# Editing a nanobody against a Sphaerobacter acetyltransferase

The nanobody covered a surface of the Sphaerobacter GCN5-related N-acetyltransferase built largely from loops, with helices and strands adding aromatic and charged side chains. All structures and binding outcomes here were computed, and none was tested by experiment.

Target sequence: MSSTDTGIAVAHEVIERHSFALLEATRIYHTVWPDPNTRYVDVVAMLNRHAGYPGFAGLLARESTGRAVAMAYGHTTCPGQWWHDRVEPELPPESAGWLDDCFVLVELAVLPEYRRRGIARGLLERLLRSRTEARAALSTQEDNEPALALYAALGWRPIAGPMRFAPAGTPFVILGRELQGSW

Starting nanobody: QVQLQESGGGLVQAGGSLRLSCAASGTFFSLGSYGWYRQAPGKERELVASISGRRRTYYADSVKGRFTISRDNAKNTVYLQMNSLKPEDTAVYYCAVSYSRSPYDPLNKDYWGQGTQVTVSS

In silico complex, binder last:
């Protein structure tokens, strides 16, 4: 089902490693999360590295003129991956084992002028519908109220944190959701 | 490139006050999350206070109620107002910033200032 709950029609396109779609995903990421010392090529390398992980899945959203305006991706999370190894020790006893057989949603980004039109929800719903893992997880900044509201509405709940990934950075909450398979 | 310059340190008697400033050069000041850290001789660097781009503030328990972090986006400056200072607050104070929002890869980097000494005499 396409992401049309606000009346905005978008088409989804699969992101593949080393593809033009991945370069467009890089542009969206770089636009949404500018960093004065991060080069475009460094973001390309990061996304290609993630696209090589087991269970990778990524989608672009294109509006009616063909412009890519949003992206989302994730992969199966495993020991040896930077995020996994940072988060697993922080899981409380009630969330022990959450990262076993788990899809991590790594990025979900929408260009500012296209926000609040259901695009993010549609990307996430389609991405998760394709998954066979038992669980999903993500990190979001604890002061990101729009993202927290979206994830809560979609059935995500806190499983760990808050924790810092960077000394100066805002703490992140770790959210989880059990996956019940595609319908 | 982002550069951070701390100022406002010095010697003060217990019970006194100081205001530290962290001036940021470069672009994207308003998008950064800023923190003040301190390091006393022989100890590890510890977070004192932080303020996000959304102005959410965080404080270490040892400074709650005495220290206030703030930011002035027009002046590209972050402040740490330190009141009711104690000898235990003696340390080099560092300003740091992070712009990255992706916690899934070590591409994320923090940028640090050179530090400013705060000495609280009894």
């Amino acid at each position: 089902m396409s992401s049309t709950d606000t009346g905005i029609a978008v088409a989804h396109e699969v992101i593949e490693r080393h593809s033009f779609a991945l370069l467009e995903a890089t542009r969206i990421y770089h636009t949404v999360w500018p960093d004065p010392n991060t080069r475009y090529v460094d973001v390309v390398a990061m996304l290609n590295r993630h696209a090589g992980y087991p269970g990778f899945a990524g989608l672009l959203a294109r509006e009616s003129t063909g412009r890519a305006v949003a992206m989302a991706y994730g992969h199966t999370t495993c020991p040896g991956q930077w995020w996994h190894d940072r988060v697993e020790p922080e899981l409380p006893p009630e969330s022990a084992g959450w990262l076993d057989d788990c899809f991590v949603l790594v990025e979900l980004a929408v260009l500012p002028e296209y926000r609040r039109r259901g695009i993010a929800r549609g990307l996430l719903e389609r991405l998760l519908r394709s998954r066979t893992e038992a669980r999903a997880a993500l990190s979001t900044q604890e002061d990101n109220e729009p993202a927290l509201a979206l994830y809560a509405a979609l059935g995500w709940r806190p499983i760990a944190g808050p924790m810092r990934f960077a000394p100066a950075g805002t703490p992140f909450v770790i959210l989880g959701r059990e996956l019940q398979g595609s319908w | 490139q982002v550069q951070l310059q701390e100022s406002g340190g010095g010697l003060v008697q217990a019970g006194g006050s100081l205001r530290l400033s962290c001036a940021a050069s470069g672009t994207f000041f308003s998008l950064g999350s800023y923190g003040w850290y301190r390091q006393a001789p022989g100890k590890e660097r510890e977070l004192v206070a932080s303020i996000s781009g959304r102005r959410r503030t965080y404080y270490a328990d040892s400074v709650k109620g005495r220290f206030t972090i703030s930011r002035d986006n027009a002046k590209n400056t972050v402040y740490l107002q330190m009141n009711s200072l104690k000898p235990e607050d003696t340390a080099v104070y560092y300003c740091a910033v992070s712009y990255s929002r992706s916690p899934y890869d070590p591409l994320n980097k923090d940028y640090w200032g050179q530090g400013t000494q705060v000495t609280v005499s009894s």

Residues are numbered sequentially along each chain, without an antibody scheme. Of the binding loops, CDR1 lay against target Pro34 and Pro36, CDR2 met the acidic stretch around target Asp143, and CDR3 reached target Met46, Trp82 and Trp83. The framework helped cover target Pro167.

## 1. p.Arg101Ile/p.Leu107Phe

With p.Arg101Ile/p.Leu107Phe, predicted affinity was lower than at the start. In CDR3, Arg101 had rested against target Trp33, while Leu107 grazed target Val43 and Met46. The variant could not be placed reliably, so its contacts were unknown.

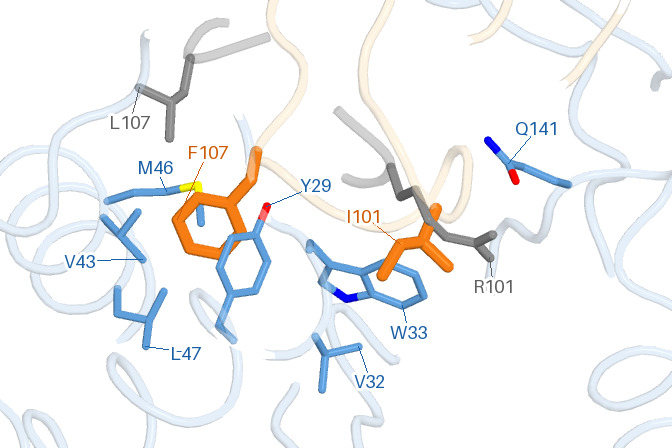
Edits p.Arg101Ile/p.Leu107Phe on the earlier pose, with old side chains gray, new ones orange and target residues, including Trp33 and Met46, blue. Here and below, any dashes link polar atoms that lie close in one sampled model; the discussion ignores those that don't recur across predictions.

## 2. p.Tyr58Phe/p.Arg101Phe

The pair p.Tyr58Phe/p.Arg101Phe lowered predicted affinity. It removed the CDR2 hydroxyl that hydrogen-bonded to target Glu142 and replaced the flexible, charged arginine beside target Trp33 with a ring. No dependable structure showed which mattered.

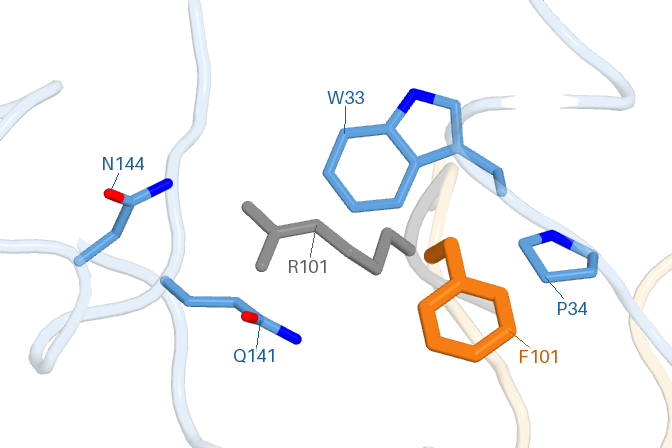
Edit p.Arg101Phe near target Trp33 and Pro34.

## 3. p.Tyr99His/p.Leu107Ser

Predicted affinity fell with p.Tyr99His/p.Leu107Ser. CDR3 Tyr99 had lain against target Asp35 and Pro36. Both replacements were smaller and may have buried less surface, although the new arrangement was uncertain.

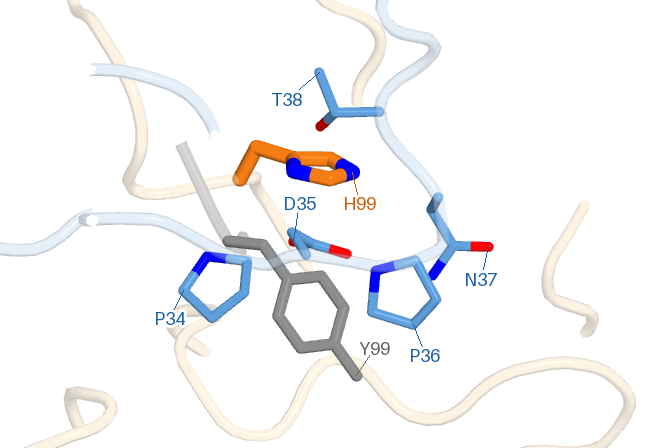
Edit p.Tyr99His beside target Asp35 and Pro36.

## 4. p.Ser50Glu

On its own, p.Ser50Glu gave lower predicted affinity. CDR2 Ser50 had hydrogen-bonded to target Arg164. Glutamate could in principle pair with arginine, but no convincing complex emerged, perhaps because the longer side chain did not fit.

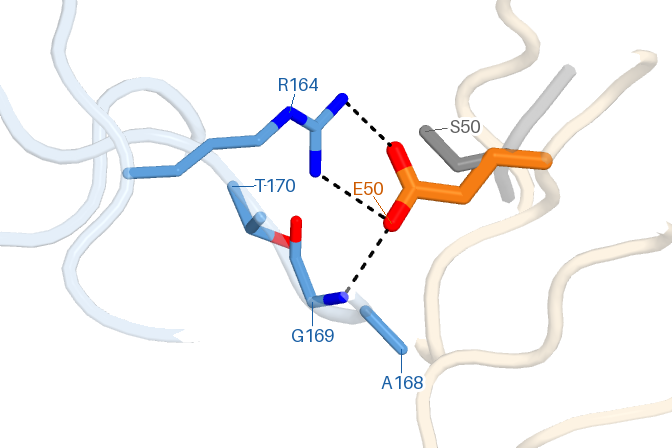
Edit p.Ser50Glu near target Arg164 and Thr170.

## 5. p.Ala96Gln/p.Pro106Gly

The design carrying p.Ala96Gln/p.Pro106Gly had lower predicted affinity. In CDR3, Ala96 had skimmed target Ala168, and Pro106 had leaned on target Trp82. Glutamine may have crowded its site, or glycine loosened the loop; the geometry remained unresolved.

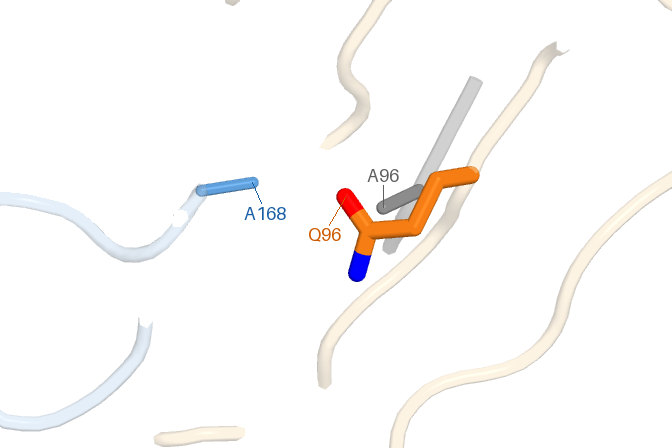
Edit p.Ala96Gln beside target Ala168.

## 6. p.Ser50Ala/p.Tyr58Phe

Together, p.Ser50Ala/p.Tyr58Phe reduced predicted affinity. These CDR2 edits deleted the hydroxyls that had bonded to target Arg164 and Glu142. Either loss could have contributed, and the variant had no trustworthy placement.

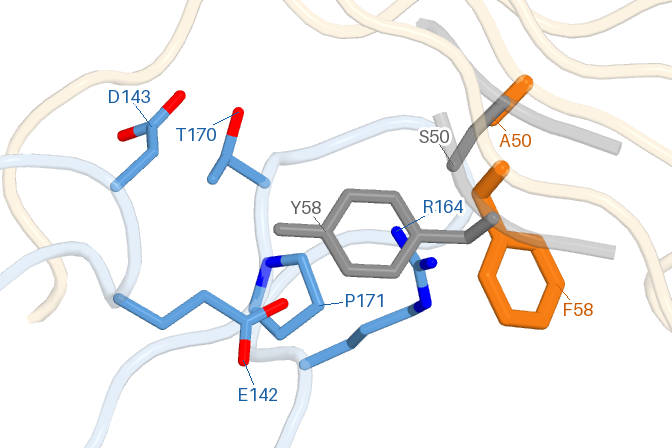
Edits p.Ser50Ala/p.Tyr58Phe with target Glu142, Arg164 and Pro171.

## 7. p.Gly35Leu/p.Ser102Arg

After p.Gly35Leu/p.Ser102Arg, predicted affinity was lower. CDR1 Gly35 had sat near target Ala168, and CDR3 Ser102 had hydrogen-bonded to target Glu107. Added bulk may have outweighed arginine's complementary charge, but the new contacts could not be established.

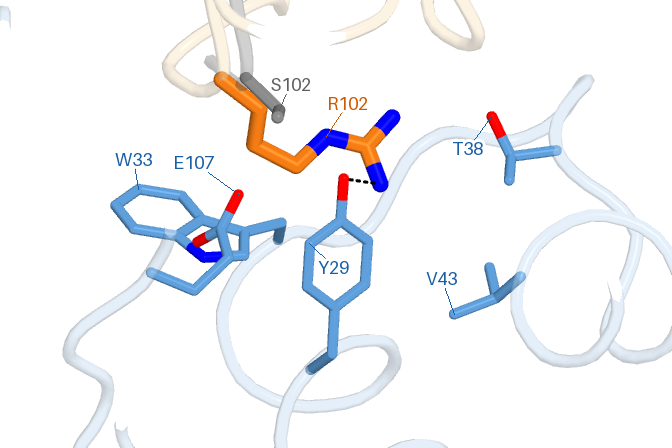
Edit p.Ser102Arg near target Trp33 and Glu107.

## 8. p.Tyr58Asp

The edit p.Tyr58Asp left predicted affinity about unchanged. Tyrosine's contacts with target Glu142 and Pro171 gave way to a salt bridge with target Arg164, and the backbone of binder Val2 gained a hydrogen bond to target Asn37. This apparently even trade was not kept.

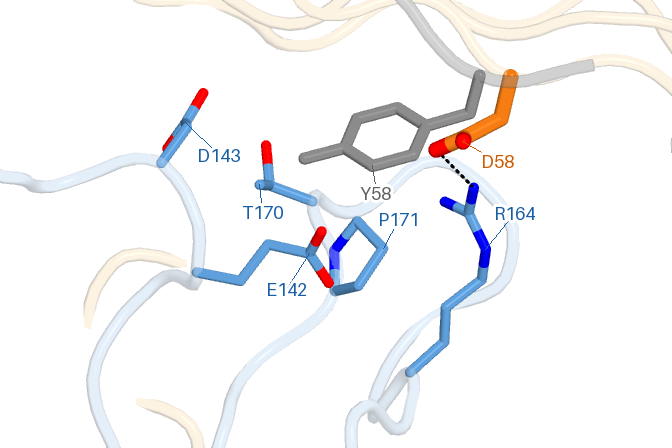
Edit p.Tyr58Asp among target Glu142, Arg164 and Pro171.

## 9. p.Ser33Ile/p.Ser52Lys

Lower predicted affinity followed p.Ser33Ile/p.Ser52Lys. CDR1 Ser33 had hydrogen-bonded to target Thr170, and CDR2 Ser52 to target Asp143. Isoleucine lacks a hydroxyl and lysine reaches much farther, so either might have disrupted these bonds, though no reliable model showed it.

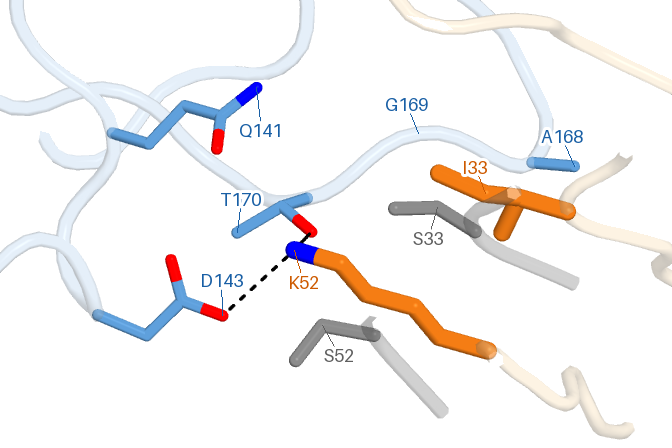
Edits p.Ser33Ile/p.Ser52Lys with target Asp143 and Thr170.

## 10. p.Ser33Tyr/p.Ser102Asn

For p.Ser33Tyr/p.Ser102Asn, predicted affinity came out lower, leaving the start as the best design so far. Both replacements could still form hydrogen bonds, but perhaps not at serine's distance from target Thr170 and Glu107. Their actual partners were unclear.

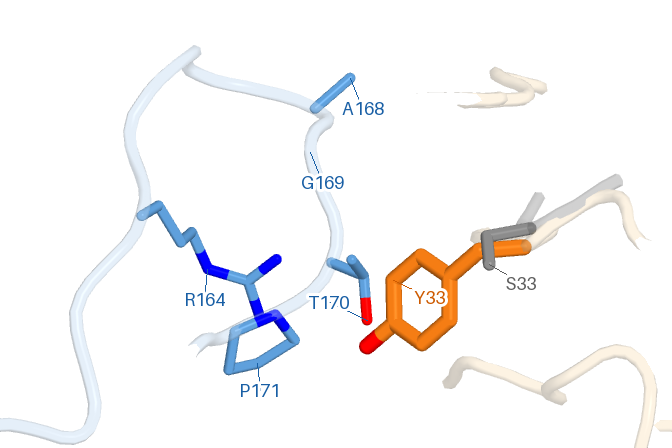
Edit p.Ser33Tyr beside target Gly169 and Thr170.

## 11. p.Ser100Asp

With p.Ser100Asp, predicted affinity was higher, making this the best design so far. CDR3 Ser100 had lacked a consistent partner, whereas aspartate hydrogen-bonded to target Gln141. Binder Tyr104 also gained a hydrogen bond to target Ser139. The carboxylate probably helped by reaching a polar group without sacrificing an existing contact.

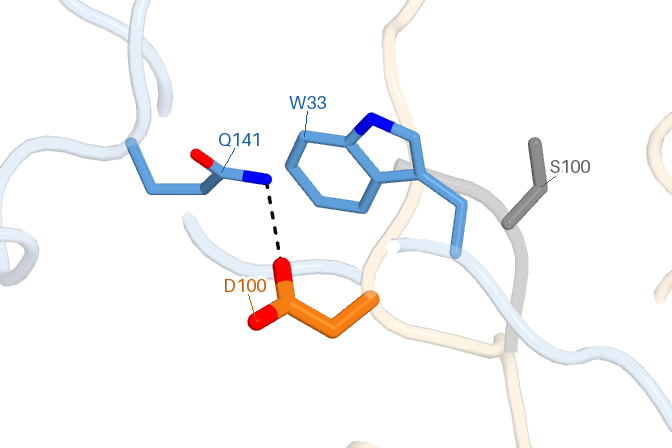
Edit p.Ser100Asp near target Trp33 and Gln141, with the old binder laid onto the new pose.

## 12. p.Tyr99Ile

Added to the Asp100 design, p.Tyr99Ile lowered predicted affinity. Aromatic rings often sit well against proline, so a branched side chain may have covered target Asp35 and Pro36 poorly. The modelled complex was too uncertain to confirm this.

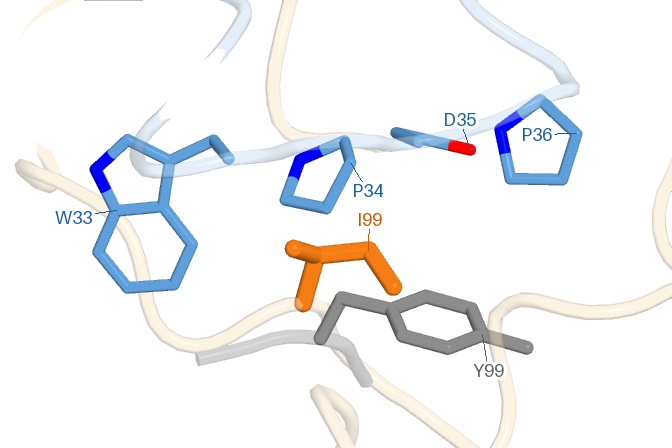
Edit p.Tyr99Ile beside target Asp35 and Pro36.

## 13. p.Ala96Met/p.Asp105Tyr

Predicted affinity was far lower with p.Ala96Met/p.Asp105Tyr. CDR3 Asp105 had touched target Met46 and formed a salt bridge with target Arg49. Tyrosine removed that charge, while methionine added bulk near target Ala168. Either could explain the drop, and no credible binding mode emerged.

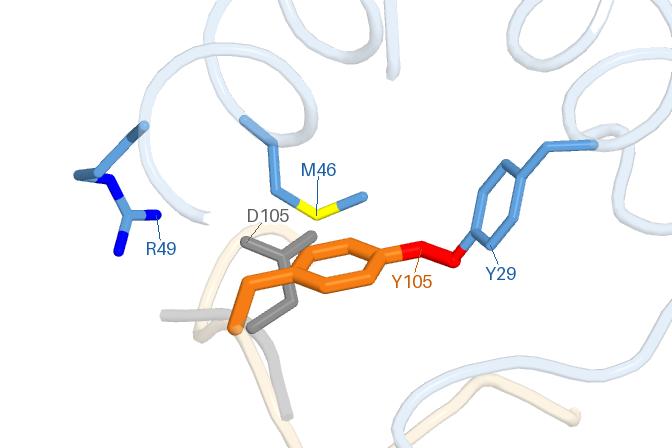
Edit p.Asp105Tyr near target Met46 and Arg49.

## 14. p.Tyr34Phe/p.Arg54Val

The combination p.Tyr34Phe/p.Arg54Val weakened predicted affinity. CDR1 Tyr34 had only brushed target Ala168, whereas CDR2 Arg54 had paired with target Asp143 and contacted target Asn144. Valine cannot form that salt bridge, a plausible cost, although the variant's placement was doubtful.

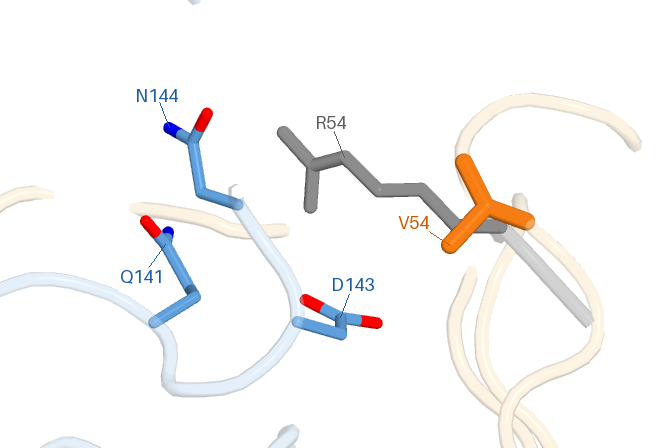
Edit p.Arg54Val on the earlier pose, with target Asp143 and Asn144.

## 15. p.Leu31Ile/p.Asp110Thr

The pair p.Leu31Ile/p.Asp110Thr raised predicted affinity and was carried forward. CDR1 Ile31 still met target Pro34, CDR3 Thr110 still met target Pro167, and binder Asp105 gained packing against target His50. Neutral threonine may suit a proline neighbour better than aspartate does, but such similar contacts explained little.

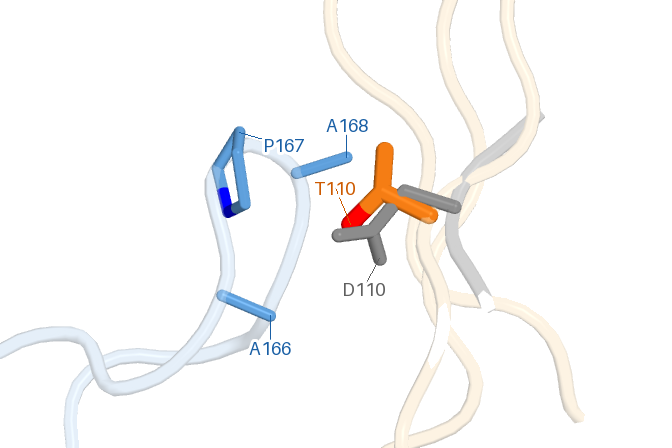
Edit p.Asp110Thr beside target Pro167 and Ala168.

## 16. p.Thr27Val/p.Asp100Glu

Against the best design so far, p.Thr27Val/p.Asp100Glu had lower predicted affinity and was discarded. CDR1 position 27 stayed marginal to target Pro36. Asp100 had by now contacted target Gln141 and bonded to both backbone and side chain of target Thr170. Glu100 kept the backbone bond but shifted against target Ala166, Gly169 and Phe172.

Among other changes, binder Arg101 exchanged a hydrogen bond to target Thr38 for packing against target Tyr29. Glutamate's extra length may have disturbed a close polar fit.

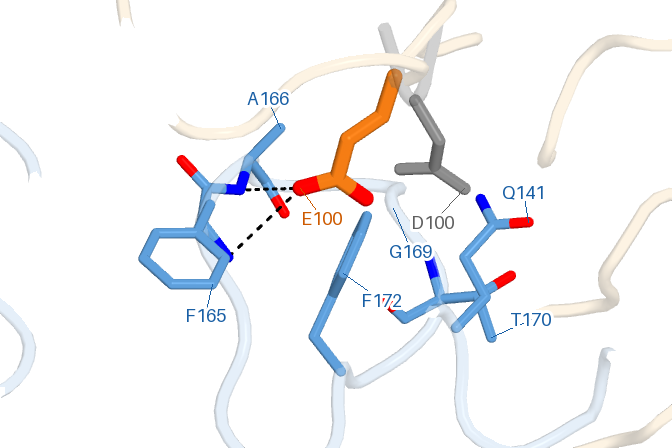
Edit p.Asp100Glu among target Gln141, Thr170 and Phe172.

## 17. p.Ser52Thr/p.Asp105Glu

Predicted affinity rose with p.Ser52Thr/p.Asp105Glu, and both edits were kept. Thr52 preserved the hydrogen bond to target Asp143, while Glu105 preserved the salt bridge to target Arg49 and contacts with target Met46 and His50.

Binder Arg54 gained a hydrogen bond to target Gln141, and binder Arg56 a salt bridge to target Glu142, although some packing elsewhere disappeared. The benefit may therefore have been indirect.

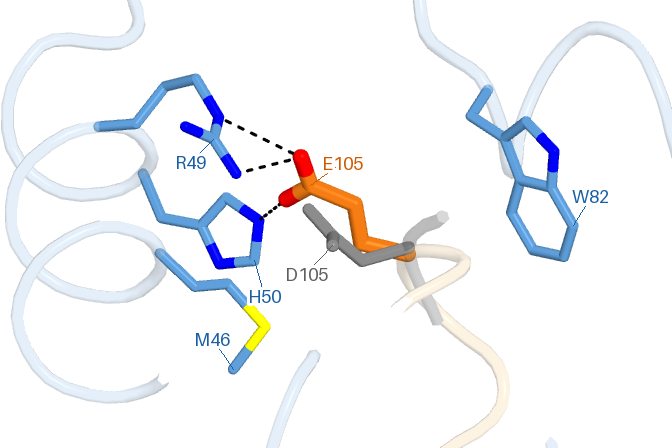
Edit p.Asp105Glu with target Met46, Arg49 and His50.

## 18. p.Ser98Ala/p.Tyr104Arg

The edits p.Ser98Ala/p.Tyr104Arg gave higher predicted affinity and were retained. In CDR3, Ala98 lost serine's hydrogen bond to the target Ala168 backbone. Tyr104 had nestled among target His50, Tyr53, His75, Trp83 and Val106, whereas Arg104 lay against target Met46.

Framework Tyr37 moved its hydrogen bond from the backbone of target Pro167 to that of Ala168. Binder Glu105 gained contact with target Trp82 while losing its Met46 packing and His50 hydrogen bond. These rearrangements did not readily explain the gain.

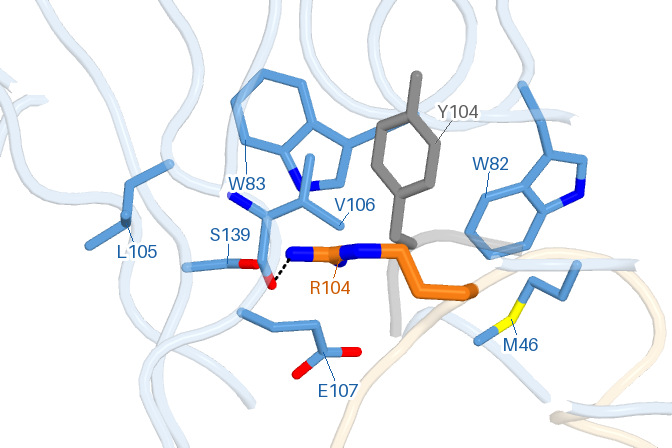
Edit p.Tyr104Arg near target Met46, Trp82 and Trp83.

## What the predictions favored

Design 18 was the best overall, with far higher predicted affinity than the start and a confidently modelled interface. It carried p.Leu31Ile/p.Ser52Thr/p.Ser98Ala/p.Ser100Asp/p.Tyr104Arg/p.Asp105Glu/p.Asp110Thr.

Final nanobody: QVQLQESGGGLVQAGGSLRLSCAASGTFFSIGSYGWYRQAPGKERELVASITGRRRTYYADSVKGRFTISRDNAKNTVYLQMNSLKPEDTAVYYCAVAYDRSPREPLNKTYWGQGTQVTVSS

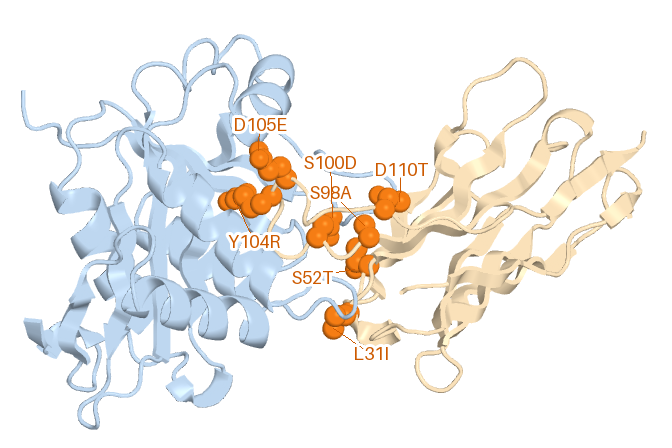
The final complex, with the target pale blue, the binder pale orange and side chains differing from the start as orange spheres.

In CDR3, the predictions favored a short acid at position 100 near target Thr170, the only gain traced to a single edit. They also favored tyrosine at 99 against target Pro36 and an acid at 105 facing target Arg49. In CDR2, the preferred design offered Arg54 and Arg56 to target Asp143 and Glu142.

Small hydroxyl side chains at binder positions 33, 50, 52 and 102 supplied hydrogen bonds. Binder Phe28, Ile31, Tyr37, Thr110 and Trp112 covered target prolines, binder Arg101 rested on target Trp33, and binder Pro103 met target Phe165 and Phe172. Binder positions 58 and 104 tolerated quite different chemistry.

The predictions disfavored glutamate at binder position 50 and isoleucine at 99. Less directly, because those edits came in pairs, they argued against bulky replacements for the hydrogen-bonding serines, lengthening Asp100, or removing the charges at 54, 101 and 105.